User: A tryptophan sits beside a phenylalanine in a loop of the target, a transposase IS204/IS1001/IS1096/IS1165 DDE domain-containing protein. How does this nanobody meet that site?

Target sequence: MKYREFVKWCNERACDGCWGMLEAMICIWVLEEVRKAPFWRREKVWREQYENDVVNQIVEPTNQKIKELCGMRNGGKR

Starting nanobody: QVQLVESGGGLVQAGGSLRLSCTASGYTISTFIVAWYRQAPGKERELVAAISDEGNINYADSVKGRFTISRDNTKNTVSLQMDSLKPEDTAVYYCNADDVGSSSSRGAEFWGQGTQVTVSS

Structure prediction before any mutation:
């Protein structure tokens, strides 16, 4: 997941509210930490310091919960 | 695998000009953030200039007003025009690129082999 993709994902979750309060606080903190780097280093900082933990512990589980809610709304099929 | 190729280095007298080019093979450079670094013997590598895929530009203070970074996506090239060269600009110049396009792939940073720039007084 690229840093820019993570930024877009966070904006979508902020608009739809589909994240936990702790996950939102962590994601916002990570966005601010990466933005401290100059623009030509941000993808590297994200990839080396944050990507694996944030994607595996926040992004993937959150997306799975969203899928489950959509499955329940569509008659529970997934 | 992306290969970055630098060209345009060489020997020039102080006050002269050189134009460096960085070309990506096998990929479009249009989604890359590209930076030029330089390293003189016995010194740490330092940023010279950077250009984003959206056209945002940054220069090191030591080169502002003398160097110009530009992107030509039709030639798949990022260039560094170096004017009013000084002996202090003598270094190996490296092209660095990071792909910021949408991808599920890990690790998209690439380095060129480097090109020598020598400025004689």
């Amino acid at each position: 997941m690229k840093y820019r993709e993570f930024v877009k994902w966070c904006n979508e979750r902020a608009c739809d509210g589909c994240w936990g309060m702790l996950e939102a606080m962590i994601c916002i903190w990570v966005l601010e930490e990466v933005r401290k780097a100059p623009f030509w280093r941000r993808e590297k900082v994200w990839r080396e310091q944050y990507e694996n933990d944030v994607v595996n512990q926040i992004v993937e589980p959150t997306n799975q919960k969203i899928k489950e809610l959509c499955g329940m709304r569509n008659g529970g099929k997934r | 695998q992306v290969q970055l190729v630098e060209s345009g280095g060489g020997l020039v007298q102080a006050g002269g000009s050189l134009r460096l080019s960085c070309t990506a093979s096998g990929y479009t450079i249009s989604t890359f953030i590209v930076a030029w670094y330089r390293q003189a013997p016995g010194k740490e590598r330092e940023l010279v200039a950077a250009i984003s895929d959206e056209g945002n530009i940054n220069y090191a203070d030591s080169v502002k007003g003398r160097f110009t970074i530009s992107r030509d996506n039709t030639k798949n090239t990022v260039s560094l025009q170096m004017d009013s060269l000084k002996p202090e600009d003598t270094a190996v110049y490296y092209c660095n690129a990071d792909d910021v396009g949408s991808s599920s792939s890990r690790g998209a940073e690439f380095w060129g082999q480097g090109t020598q720039v020598t400025v004689s007084s």

Model: All structures and outcomes here are a model's predictions, plausible but unconfirmed by experiment. Numbering runs sequentially along each chain, not by an antibody scheme.

The nanobody's Ile33 and Ala50 rest against that aromatic pair, Phe39 and Trp40. Its Asp53, Asp98 and Glu109 form salt bridges with the target's Arg4, Arg47 and Lys44, respectively. Each round makes substitutions in the parent sequence, the best nanobody so far.

User: What do I33G and D98T do?

Model: The variant is far inferior by the score, with no reliable pose. Glycine removes the CDR1 side chain touching the target's aromatic pair, and threonine removes the CDR3 charge paired with its Arg47. Either loss could be responsible.

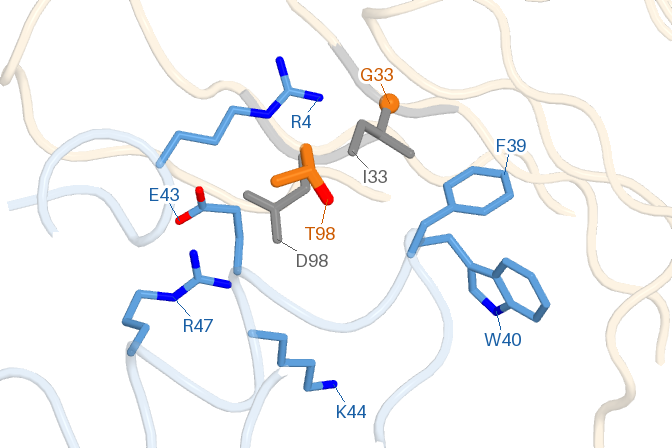
I33G and D98T overlaid on the parent's pose near target Phe39, Trp40 and Arg47, with old side chains gray, new ones orange and target residues blue. These views use one predicted model apiece and draw its polar contacts as dashes; the text counts only contacts that most of the models share.

User: What about N56R, I57V and N58H in CDR2?

Model: This combination comes out ahead in the prediction and becomes the parent sequence. Arg56 lies against target Phe39, which asparagine only grazed, although it approaches the like-charged target Arg42. His58 contacts both target rings, where asparagine met just Trp40. Val57 stays marginal. Fuller coverage of the rings may explain the shared gain.

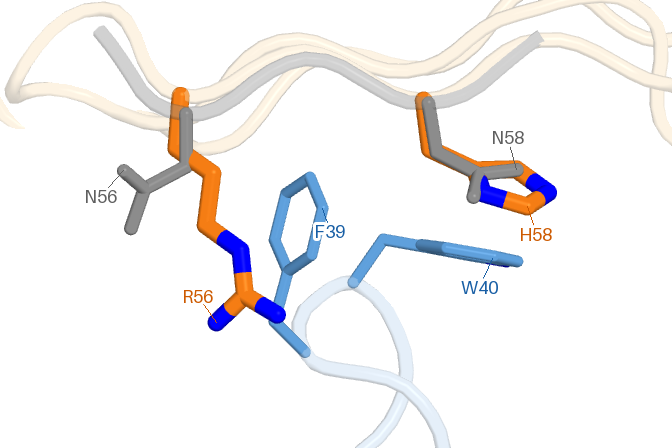
N56R and N58H beside target Phe39 and Trp40.

User: And S52L, S102Y and S105E?

Model: A much weaker binder is expected, and its placement is uncertain. Ser52 in CDR2 sits against target Phe39, where leucine may be too bulky. The two CDR3 serines only brush target Lys2, but their replacements could also contribute.

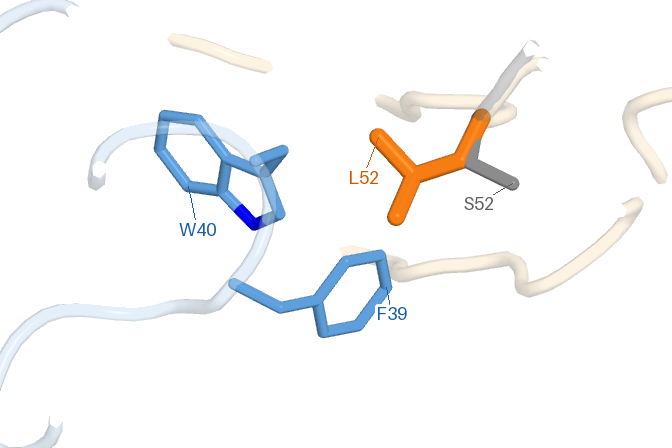
S52L beside target Phe39 and Trp40.

User: How do R56L, S103Y and R106A fare?

Model: They come out behind in the prediction. Leu56 keeps the contact with target Phe39 and removes the like-charge pairing. In CDR3, however, Tyr103 loses serine's hydrogen bond to target Glu5, and Ala106 loses a faint contact with target Asn52. The lost hydrogen bond is one possible cause.

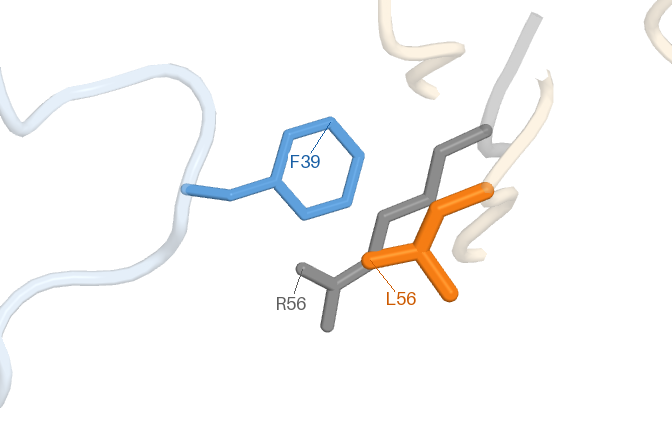
R56L beside target Phe39.

User: What happens with I33K alone?

Model: By the score it is far inferior, and no dependable pose emerges. A long, charged side chain probably suits the target's aromatic pair poorly compared with the nonpolar isoleucine.

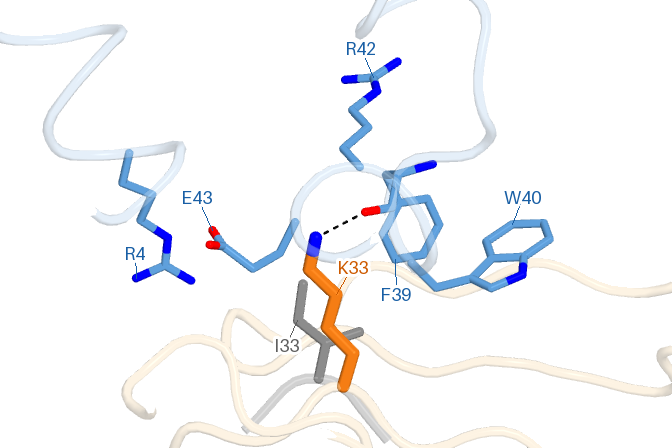
I33K near target Phe39, Trp40 and Glu43.

User: What of E54Q, V100W and E109D?

Model: The prediction puts them far behind, without a settled pose. Val100 in CDR3 fits against target Arg4 and Glu43, where tryptophan may lack room. The other substitutions neutralize a CDR2 residue grazing target Arg4 and shorten the partner of target Lys44, so the cause is unresolved.

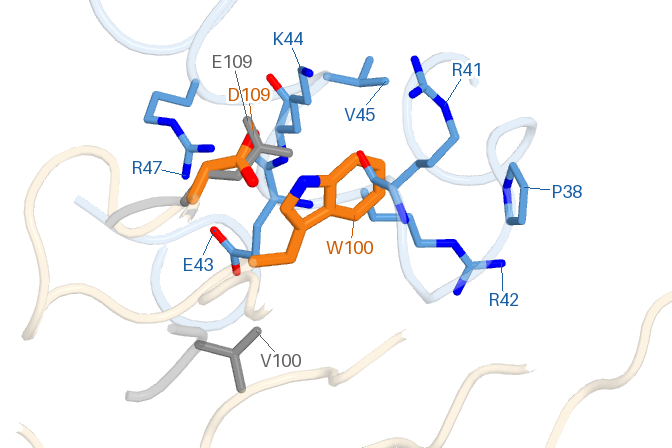
V100W and E109D overlaid on the parent's pose near target Glu43, Lys44 and Arg47.

User: And E109D with T28S?

Model: This pair is expected to make a stronger binder, and both carry forward. Glu109 paired with target Lys44; the shorter Asp109 bridges to Arg47 as well. Position 28 in CDR1 has no lasting target contact either way, so the aspartate is the likelier contributor, though it is not tested alone.

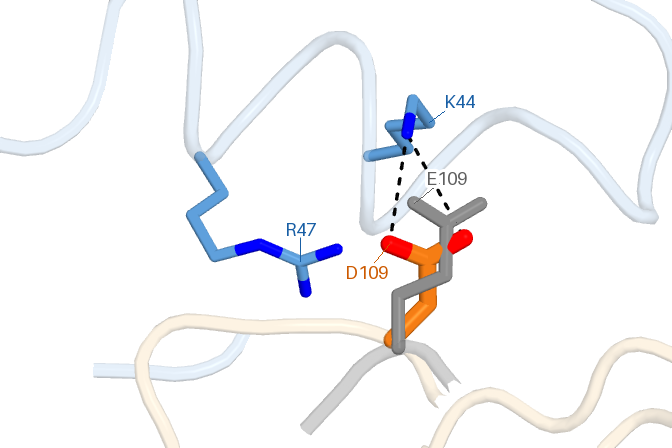
E109D beside target Lys44 and Arg47.

User: How about I33T and A108L?

Model: That variant comes out far behind in the prediction and has no trustworthy pose. Threonine brings a hydroxyl to the nonpolar contact with the target's rings, plausibly a poor match. Leucine also adds bulk where Ala108 skims target Arg47.

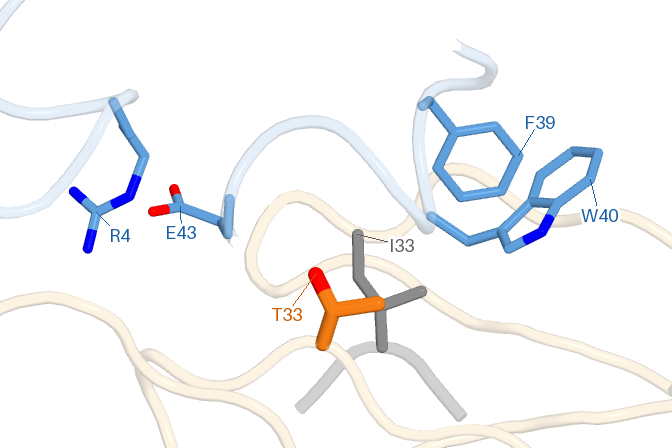
I33T near target Phe39 and Trp40.

User: What does I33V do?

Model: It is superior by the score and joins the parent sequence. Valine keeps contact with both target rings, while nanobody Asp98 now nestles against target Glu43 and Asp109 against target Lys44. Valine resembles threonine in shape but has no hydroxyl, suggesting that this position suits a compact, nonpolar side chain.

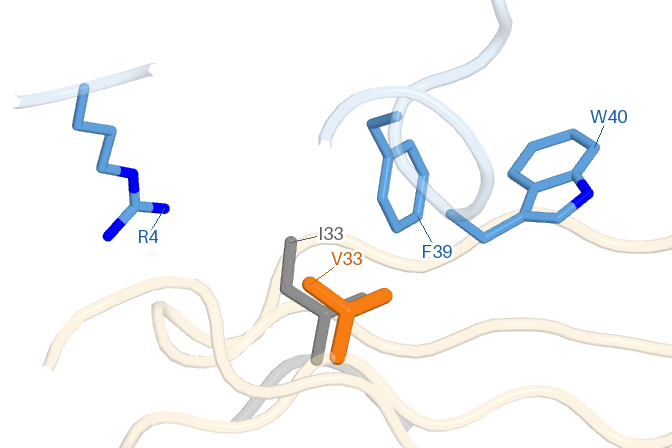
I33V near target Arg4, Phe39 and Trp40.

User: What about I29F and S103G?

Model: The prediction is about level, so the parent sequence stays. Position 29 in CDR1 makes no consistent target contact before or after. Ser103 now only brushes target Lys2 and Glu5, while glycine forms a backbone hydrogen bond to Glu5 without evident benefit.

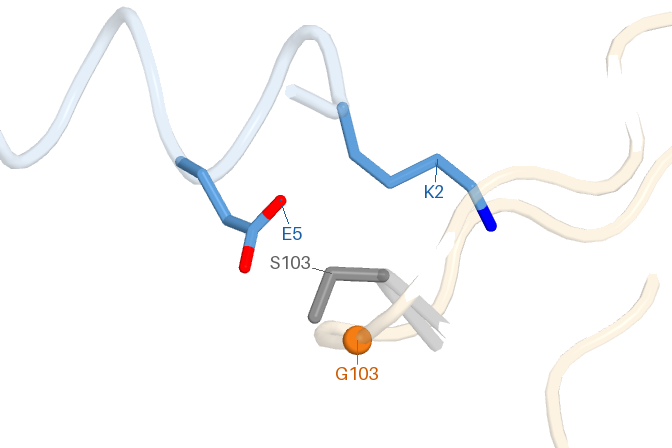
S103G near target Lys2 and Glu5.

User: And S103G with V57I?

Model: By the score, little changes, and neither is kept. Either residue at position 57 just grazes target Phe39, and here Gly103 only skims target Glu5.

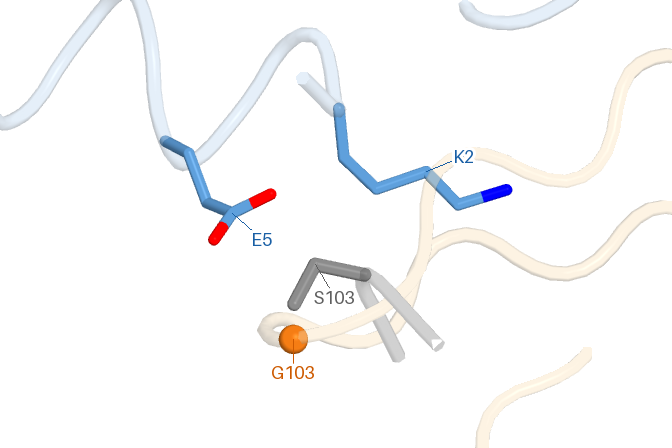
S103G with target Lys2 and Glu5.

User: What does S103Y do alone?

Model: A weaker binder is expected. Serine's light contacts with target Lys2 and Glu5 disappear, and tyrosine finds no stable replacement. Since glycine appears tolerated, bulk may be the problem.

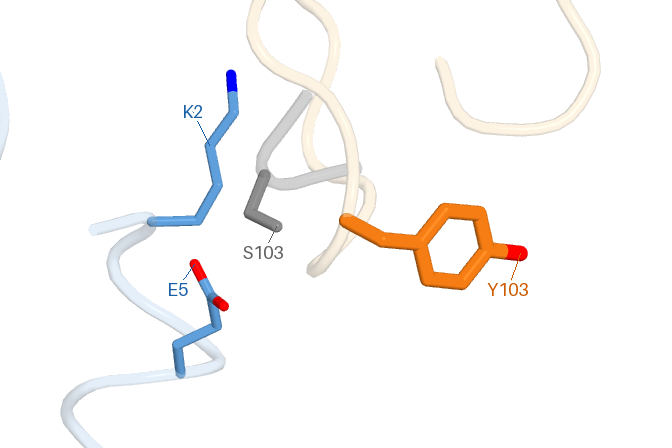
S103Y near target Lys2 and Glu5.

User: How do T31S, V57I and S103G compare?

Model: They roughly tie with the parent sequence in the prediction and are not adopted. Position 31 in CDR1 still lacks a regular target contact, and position 57 remains peripheral. Gly103's backbone bond to target Glu5 reappears, again with no clear gain.

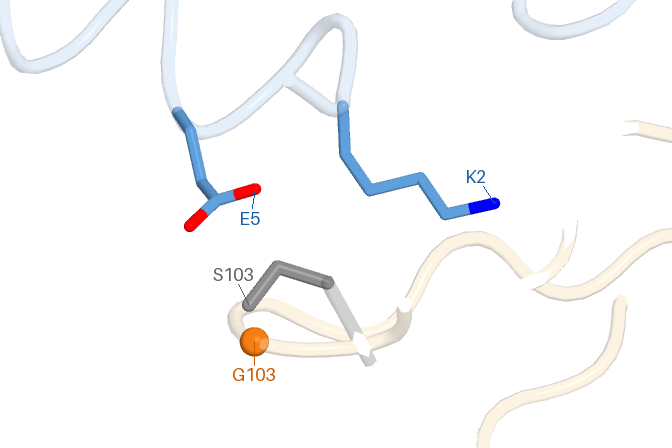
S103G alongside target Lys2 and Glu5.

User: What about A35P and I51M?

Model: The result is far inferior by the score. Pro35 in CDR1 contacts target Trp40 more fully than alanine, and Met51 in CDR2 grazes target Phe39 as isoleucine did. Nanobody Thr31, Asp98 and Asp99 gain contacts, but Val100 loses its fit against target Arg4 and Glu43. Proline may distort the backbone and shift the interface.

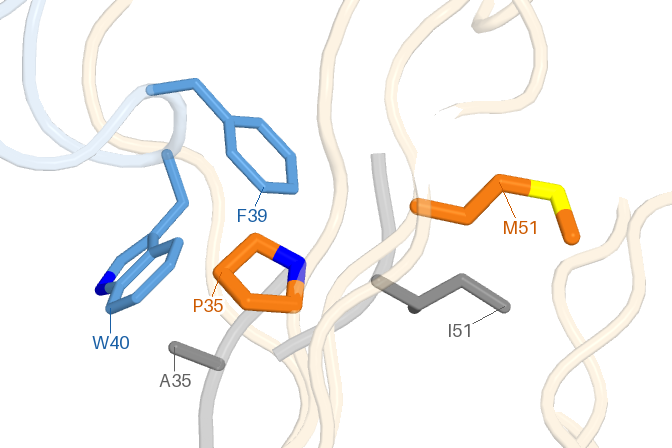
A35P and I51M near target Phe39 and Trp40.

User: And A50Q, S102Y and S105G?

Model: These are expected to give a much weaker binder, with no convincing pose. Ala50 in CDR2 lies against both target rings, where the larger, polar glutamine may not fit. Tyrosine also adds bulk near target Lys2, and glycine removes the hydroxyl of Ser105, now hydrogen-bonded to that lysine.

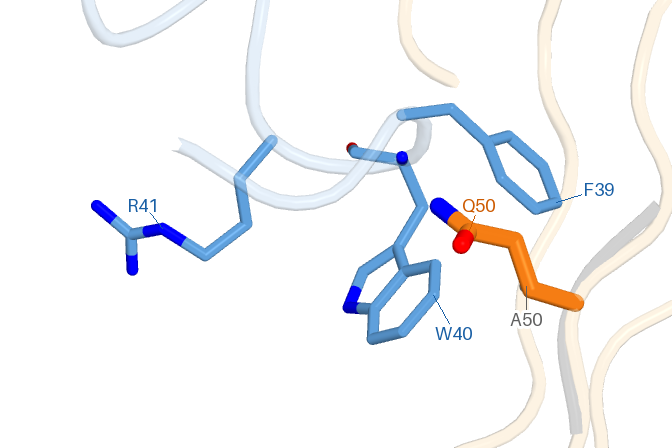
A50Q overlaid on the parent's pose near target Phe39, Trp40 and Arg41.

User: What do S103K, G107A and D109G do?

Model: Together they come out far behind in the prediction. Gly109 loses the salt bridges to target Lys44 and Arg47, and Ala107 loses glycine's backbone hydrogen bond to Arg47. Lys103 merely brushes target Glu5. Losing the hold on that basic helix likely explains much of the drop.

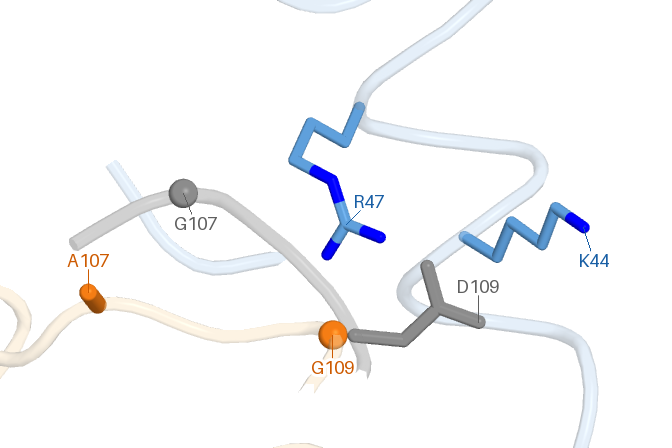
G107A and D109G near target Lys44 and Arg47.

User: Which design is best overall?

Model: The one carrying T28S, I33V, N56R, I57V, N58H and E109D. It is far superior to the start by the score, with moderate confidence in its predicted interface.

Final nanobody: QVQLVESGGGLVQAGGSLRLSCTASGYSISTFVVAWYRQAPGKERELVAAISDEGRVHYADSVKGRFTISRDNTKNTVSLQMDSLKPEDTAVYYCNADDVGSSSSRGADFWGQGTQVTVSS

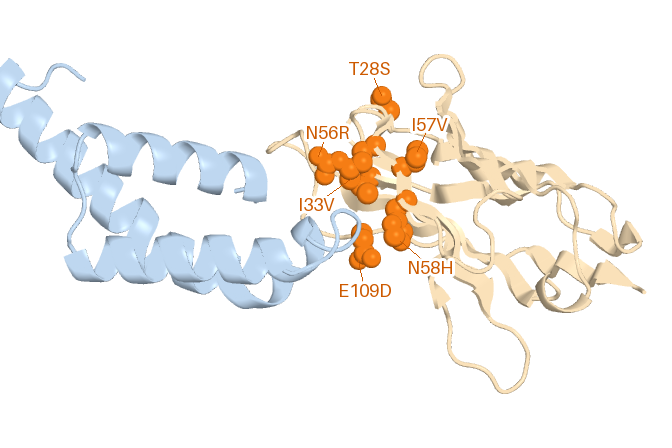
The whole final complex, with the target pale blue, the nanobody pale orange and side chains that differ from the start as orange spheres.

User: What does this target want from a binder?

Model: The predictions favor close coverage of target Phe39 and Trp40. On the nanobody, that means compact, nonpolar Val33, small Ala50 and Ser52, framework Leu47, and Arg56 and His58 lying against the rings.

They also favor acidic partners for the target's basic residues: Asp53 for Arg4, Asp98 for Arg47, and Asp109 for Lys44 and Arg47. Nanobody Val100 fits against target Arg4 and Glu43, while Asp99 and Ser105 hydrogen-bond to target Lys2, and Gly107 to target Arg47.

On the nanobody, they argue against lysine at 33 and tyrosine at 103. Less certainly, because these come in combinations, they disfavor glycine or threonine at 33, proline at 35, bulk at 50, 52 or 100, and loss of the charge at 98 or 109.